Recognition of a bacterial HicB-like antitoxin by a nanobody

An isoleucine on a strand of the target, a bacterial HicB-like antitoxin domain, offered a nonpolar foothold in a site that also held acidic side chains, a helical phenylalanine and a proline-containing loop. The binder was a nanobody of 124 residues. Structures were modelled, and every verdict on whether binding rose, fell or held steady came from computation, not measurement.

Target sequence: MKTVDAVADEIRFTTEWGGLIRYVFIPDPFVSEDVGHRVTRDEAISYVRENLERYRSEARAQHGDDSREKIVILARPSGEGGRSRLED

Starting nanobody: QVQLQESGGGLVQAGGSLRLSCAASGRLSDNDYVGWFRQAPGKEREFVATVYLKSGSIVYADFVKGRFTLSRDNAKNMVYLQMNSLKPEDTAVYYCGALLIFKAGGRWRAKWYWGQGTQVTVSS

Computed backbone of the complex, before any changes:
């Protein structure tokens, strides 16, 4: 079961791809932007939980299946490509 | 834009300690993350530790928790990594990284910026 919770001002969840369990952290501004307005911590958690596969897919696309990195901080680069972890 | 400069690497005996420093010049904001990654020869670059500047919340990779401590000096735009109980397996180039989170074109975006790295070598 995937768990969504808050750590300080961040939303995080655990997931799995490429044979590794990974911890994905979502910066606060991204959740508020996706909802379309400012949200409480509980509202952000609920939104991410209801949209979990979308955030998981975004994080997976960002990192790729080959990466051994377990800690993923979601990034949204301005360009096409989706490679934002260690490459810029 | 931000520029990052690492220092404090070197050669140390197993069980020893080093303190890495990262000086950030340019602009950091509360939405940004700053931290440390490392890359050993023939291996992928891997996460070590970050701090979220808004909350001060620190995340460590499982392999380094308890031996390394990330700290910061906000007035000087400095981030540190105190590394204790070093092992030969910690040998790597250590990179300071910052994830800048900013608005562009009305949407939130993010970009990683990296320093040049500092070599840490732990002899047995």
């Amino acid at each position: 079961m995937k768990t969504v919770d808050a750590v300080a001002d961040e939303i995080r969840f655990t997931t799995e791809w490429g044979g590794l369990i990974r911890y994905v952290f979502i910066p606060d501004p991204f959740v508020s932007e996706d909802v379309g307005h400012r949200v409480t911590r509980d509202e952000a958690i609920s939104y991410v939980r209801e949209n979990l596969e979308r955030y998981r897919s975004e994080a997976r696309a960002q990192h790729g299946d080959d990466s051994r990195e377990k800690i993923v901080i979601l990034a949204r680069p301005s360009g096409e490509g989706g490679r934002s972890r260690l490459e810029d | 834009q931000v520029q990052l400069q690492e220092s404090g690497g070197g050669l140390v005996q197993a069980g020893g300690s080093l303190r890495l420093s990262c000086a950030a010049s340019g602009r950091l904001s509360d939405n940004d993350y700053v931290g440390w990654f490392r890359q050993a020869p023939g291996k992928e670059r891997e996460f070590v530790a970050t701090v979220y500047l808004k909350s001060g919340s620190i995340v460590y990779a499982d392999f380094v928790k308890g031996r390394f401590t990330l700290s910061r000096d906000n007035a000087k735009n400095m981030v540190y990594l105190q590394m204790n109980s070093l092992k030969p397996e910690d040998t790597a180039v250590y990179y300071c990284g910052a994830l800048l989170i900013f608005k562009a074109g009305g949407r939130w975006r993010a970009k990683w910026y990296w320093g040049q790295g500092t070599q840490v070598t732990v002899s047995s």

Residues were numbered sequentially along each chain, not by an antibody scheme. The isoleucine was the target's I73, and in the starting model the binder's Y33, T50 and L99 lay against it. Every swap was made in the binder and judged against the parent sequence, the best design up to that point.

Round 1 combined S57→K in CDR2 with L99→I, K111→S and Y113→R in CDR3. S57 had grazed the target's V7, A8 and E10, L99 had rested on I73, and the other two had no steady partner. Predicted binding was greatly reduced. The variant could not be placed on the target with confidence, and no single swap could be blamed.

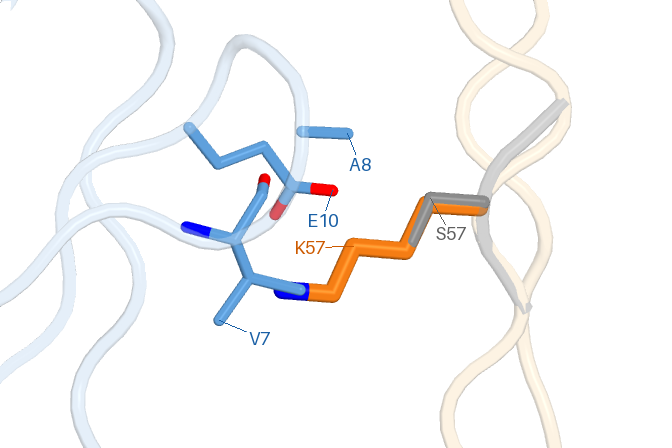
S57→K laid onto the parent's pose near target V7, A8 and E10, with the old side chain gray, the new one orange and target residues blue. Here and below, any dashes link polar atoms that lie close in one sampled model; the description keeps to bonds found in a majority of the models.

Round 2 made K111→E, reversing the charge of a CDR3 residue that had no lasting contact with the target. Predicted binding improved, and the variant became the parent sequence. E111 lightly touched the target's P77, S78 and R83, while the binder's N31 left target P29. A carboxylate probably suited the neighbourhood of an arginine better than a lysine did, although no salt bridge was seen.

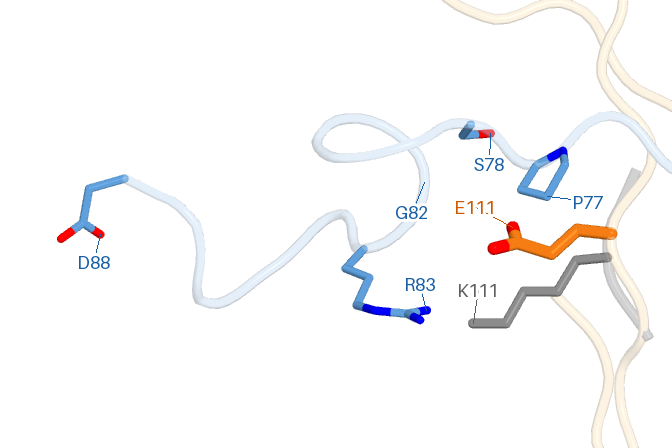
K111→E with target P77, S78 and R83.

In round 3, R109→M replaced a CDR3 arginine that lay against the target's R76 and S78. Predicted binding was essentially unchanged, so the parent stayed. Methionine kept only the S78 contact, suggesting that the arginine's positive charge had contributed little.

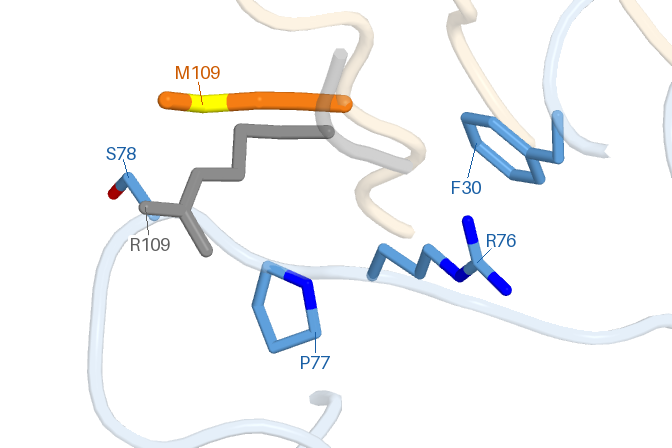
R109→M with target R76, P77 and S78.

Round 4 brought together S57→A, L99→R, F102→Y and A110→P. S57 had brushed the target's A8 and E10, L99 had covered I73, and F102 had skimmed S78. A110 had nestled against target F30 and A75, its backbone hydrogen-bonded to that of R76. Predicted binding fell sharply, and no reliable pose emerged. A charge against I73 and a proline, which lacks a backbone NH, were both plausible causes, but neither was tested alone.

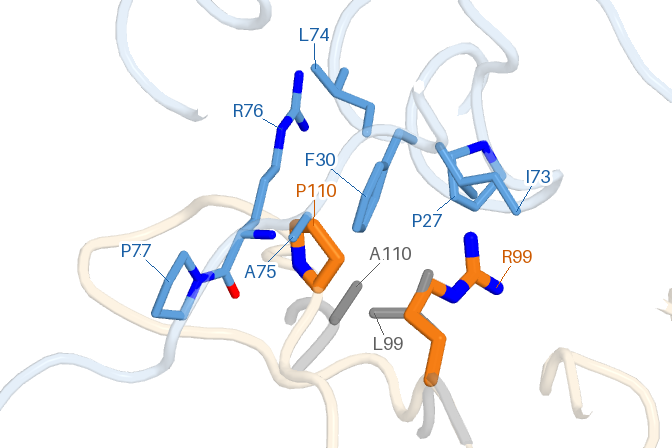
A110→P and L99→R laid onto the parent's pose, with target F30, I73, A75 and R76.

Round 5 comprised Y52→F, R107→K, W108→Y and R109→S. In CDR2, Y52 had leaned on the target's D9 and E10. In CDR3, R107 had grazed target E33, W108 had covered P29, F30 and E33, and R109 had met R76 and S78. The set reduced predicted binding and was dropped. Most contacts survived, and the binder's R27 even gained a salt bridge to target E87, but S109 lost R76 and the binder's Y33 lost P27. The cost could not be assigned to one swap.

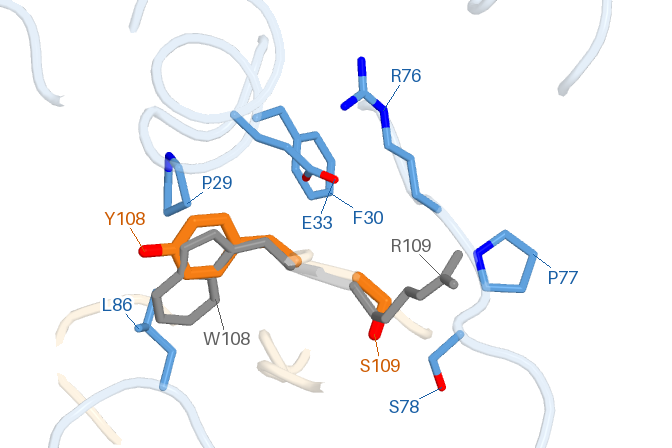
W108→Y and R109→S with target P29, F30, E33, R76 and S78.

Round 6 tested L99→F at the CDR3 position resting on the target's I73. Predicted binding stayed about level, and leucine was retained. The ring reached target P27 and A75 as well as I73, but the binder's Y33, T50 and A110 lost their respective contacts with P27, I73 and A75. Phenylalanine seemed mostly to take over surface that its neighbours had already covered.

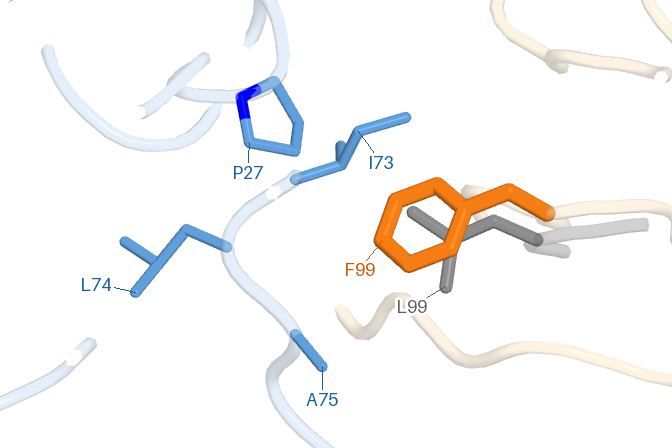
L99→F with target P27, I73 and A75.

Round 7 made W108→Y alone, where tryptophan had covered the target's P29, F30 and E33 and hydrogen-bonded to E33 through its backbone. There was no appreciable change in predicted binding, and the parent stood. Tyrosine kept all these interactions, so either aromatic ring apparently served on this helical surface.

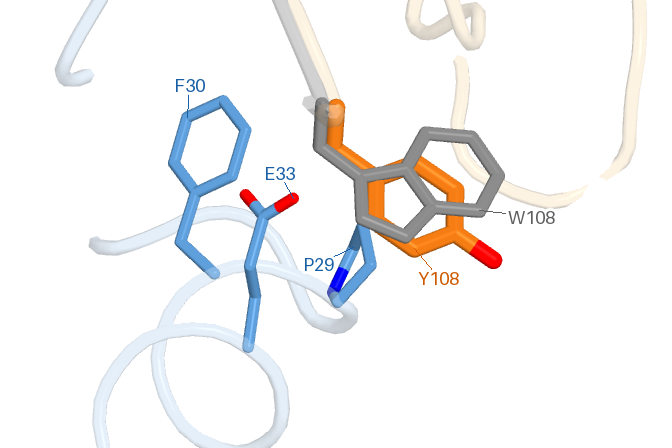
W108→Y with target P29, F30 and E33.

Round 8 joined Y52→R, S57→T, R109→G and E111→K. Y52 had lain on the target's D9 and E10, and R109 on R76 and S78. S57 had only brushed target A8 and E10, and E111 likewise P77, S78 and R83. Predicted binding was much reduced, with no dependable model of the complex. Undoing the favourable swap of round 2 may have contributed, though the other changes clouded the issue.

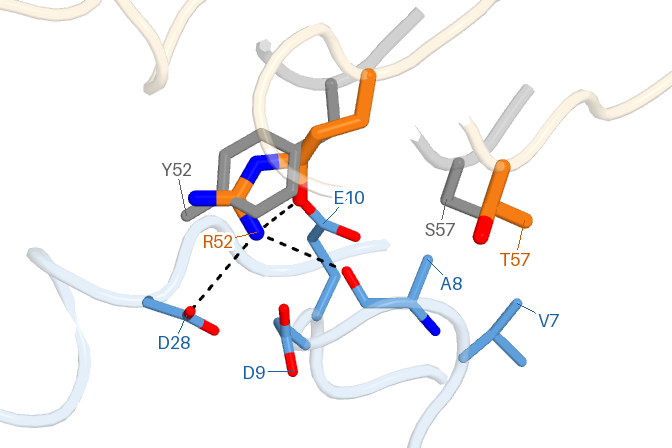
Y52→R and S57→T with target A8, D9, E10 and D28.

In round 9, S55→R lengthened a CDR2 side chain that sat against the target's D9. This left predicted binding much as it was, and the swap was not kept. Arginine touched D9 without forming a salt bridge, and the binder's I101 lost target P29. Merely placing opposite charges side by side appeared to be insufficient.

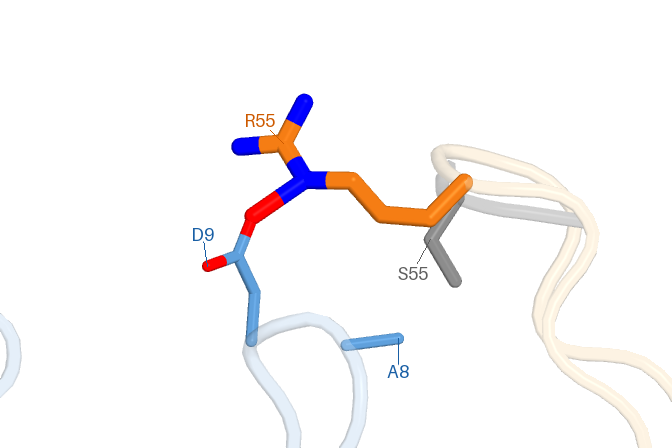
S55→R with target A8 and D9.

Round 10 introduced G106→H at a CDR3 glycine that had only fleeting contact with the target's E33. Predicted binding was practically the same, and glycine remained. Histidine also did no more than brush E33, probably because this position lay at the rim of the interface.

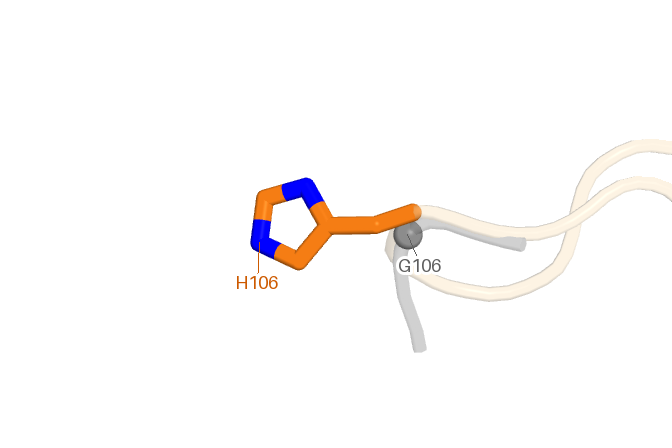
G106→H, with no target residue close enough to be drawn.

Round 11 tried L99→Y, again replacing the leucine on the target's I73. A large reduction in predicted binding followed, and the variant had no trustworthy pose. Since phenylalanine had been tolerated, the likely culprit was the added hydroxyl, which would be costly to bury on a nonpolar patch and might not fit.

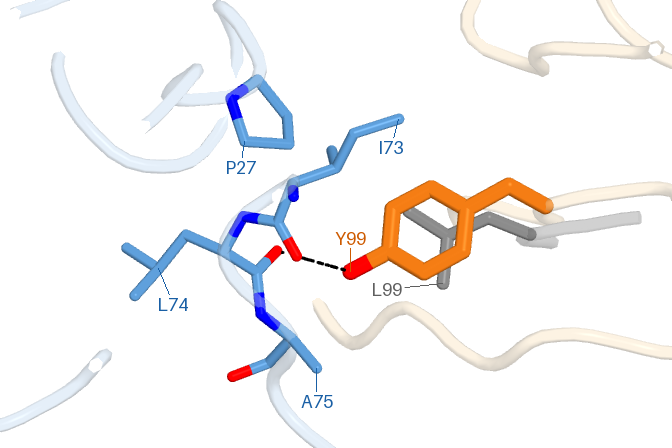
L99→Y with target P27, I73 and A75.

Round 12 combined S55→L, L99→G, A110→I and Y113→V. S55 had touched the target's D9, L99 had covered I73, A110 had fitted against F30, A75 and the R76 backbone, and Y113 had no regular partner. Predicted binding dropped steeply, and no convincing complex was obtained. Glycine may have left a cavity over I73, or isoleucine may have crowded the alanine's niche, but the effects were not separable.

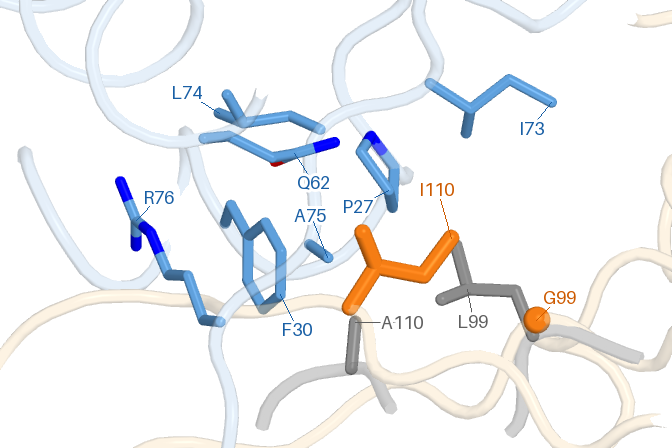
A110→I and L99→G laid onto the parent's pose, with target F30, I73, A75 and R76.

Round 13 made R109→Y, at the arginine lying along the target's R76 and S78. The swap improved predicted binding and entered the parent sequence. Tyrosine kept both contacts and added target P77. Aromatic rings pack well against proline, which may explain why tyrosine helped where methionine, also uncharged, had not.

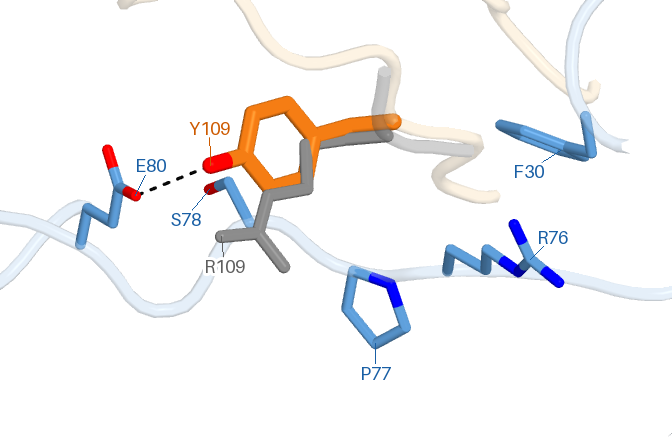
R109→Y with target R76, P77 and S78.

In round 14, A110→S added a hydroxyl to the alanine that sat against the target's F30 and A75 and paired with the R76 backbone. Predicted binding was reduced, and alanine stayed. Serine kept the backbone pairing and added a side-chain hydrogen bond to the same backbone, but it lost the packing on F30 and A75, and the binder's Y109 slipped off P77. In this setting the new bond apparently did not repay the lost packing.

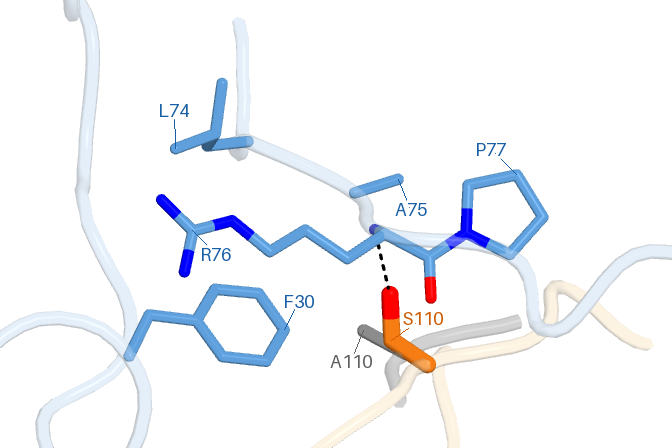
A110→S with target F30, A75, R76 and P77.

Round 15 tested Y33→I in CDR1, where tyrosine had hydrogen-bonded to the target's E10 and lain against E10, P27 and I73. Here predicted binding was reduced, and the swap was set aside. Isoleucine reached only I73, and the binder's F47, T50 and S55 also lost contacts. Leaving the target's E10 without its hydrogen-bond partner was a likely cost.

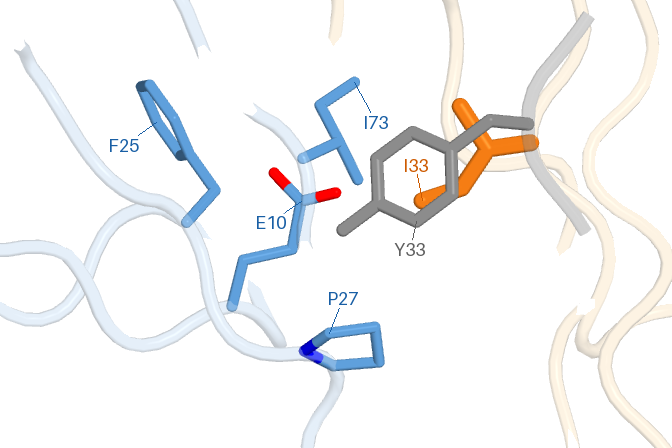
Y33→I with target E10, P27 and I73.

Round 16 made Y52→R alone, replacing the ring that leaned on the target's D9 and E10. Predicted binding was effectively unaltered, so the parent was kept. Arginine formed salt bridges with target D9 and D28 and still touched E10, while the binder's S55 lost its hold on A8. The gains and losses may have cancelled.

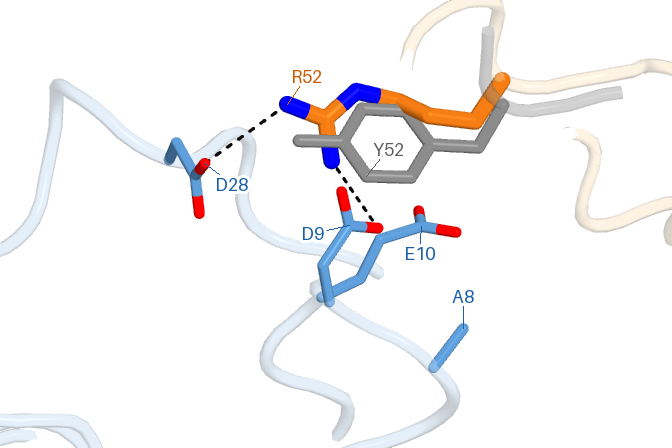
Y52→R with target D9, E10 and D28.

Round 17 applied E111→K. In the current parent, the glutamate rested on the target's P77 and hydrogen-bonded to both the side chain and the backbone of S78. Predicted binding was severely reduced. Lysine found no steady partner, and the binder's Y109 lost P77. Together with round 2, this suggested that the carboxylate secured CDR3 to the target loop by accepting hydrogen bonds, which lysine's side chain could not do.

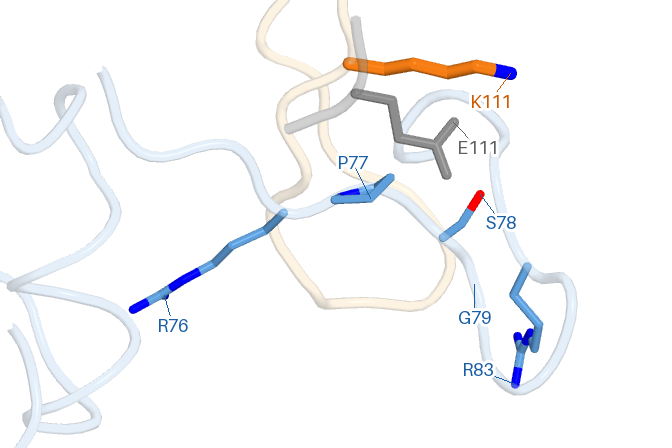
E111→K with target P77, S78 and R83.

Round 18 combined Y33→I, Y52→R, L99→F and A110→S. Y33 had engaged the target's E10, P27 and I73, and Y52 had engaged D9 and E10. L99 had lain on target I73, and A110 on F30, A75 and the R76 backbone. Predicted binding improved, and all four entered the parent sequence, although singly each had been neutral or unfavourable.

R52 now formed a salt bridge with target E10, perhaps replacing the bond lost with Y33. I33 and F99 shared I73, with F99 extending to A75, so the smaller residue may have made room for the larger. S110 hydrogen-bonded to the R76 backbone while keeping contact with F30. The binder's K54 gave up its salt bridge to target D28 and joined S55 at D9. The gain belonged to the combination.

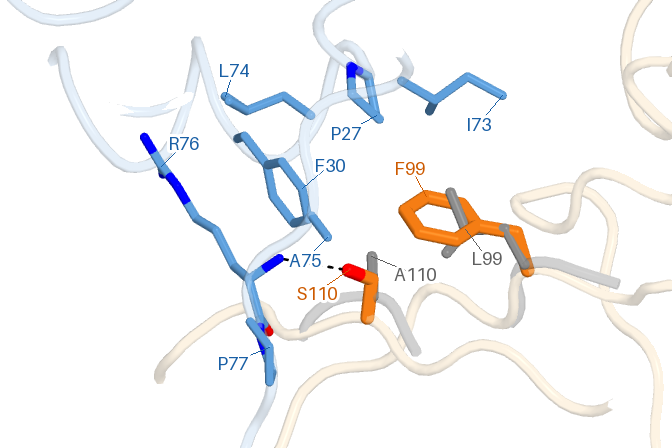
A110→S and L99→F with target F30, I73, A75 and R76.

Round 19 made S110→A, removing the hydroxyl that bonded to the target's R76 backbone from a residue that also touched F30. Predicted binding was greatly reduced, and serine was retained. Alanine preserved the backbone pairing and the F30 contact, but the pose shifted, and the binder's F47 and V59 lost interactions with target E69 and F25, respectively. The hydroxyl, a liability in round 14, apparently helped hold the binder in register among its new neighbours.

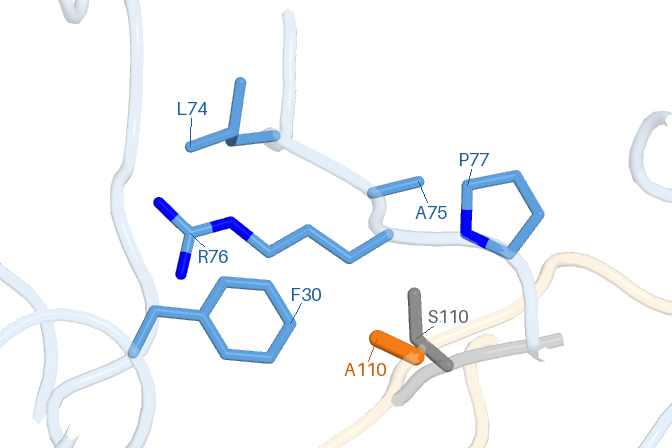
S110→A with target F30, A75 and R76.

The best design overall came from round 18, carrying Y33→I, Y52→R, L99→F, R109→Y, A110→S and K111→E. Its modelled interface was confident, and its predicted binding was greatly improved over the start.

Final nanobody: QVQLQESGGGLVQAGGSLRLSCAASGRLSDNDIVGWFRQAPGKEREFVATVRLKSGSIVYADFVKGRFTLSRDNAKNMVYLQMNSLKPEDTAVYYCGAFLIFKAGGRWYSEWYWGQGTQVTVSS

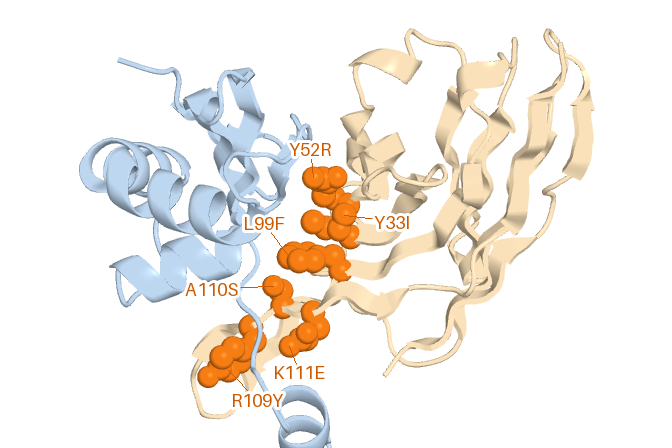
The final complex, with the target pale blue, the binder pale orange and side chains that differ from the start as orange spheres.

The predictions favoured a nonpolar cover for the target's I73 and A75, with leucine or phenylalanine at binder position 99. The target's P29 and F30 were covered by the binder's I101 and an aromatic residue at 108, where tryptophan and tyrosine both served. Target E10 appeared to need a polar partner, either Y33 or, in the final combination, R52. The binder's F47 and V59, never varied, covered target I71.

Along the target loop from R76 to S78, the predictions favoured tyrosine at binder position 109, a small residue at 110 that kept the backbone pairing, and glutamate at 111. The choice at 110 depended on its setting: alanine alongside Y33, Y52 and L99, but serine alongside I33, R52 and F99. The changes to avoid were lysine at 111, tyrosine at 99 and loss of Y33 without compensation, while arginine at 55 and histidine at 106 offered no predicted gain. Above all, the predictions favoured side chains chosen as a set, since swaps that were unhelpful alone worked together.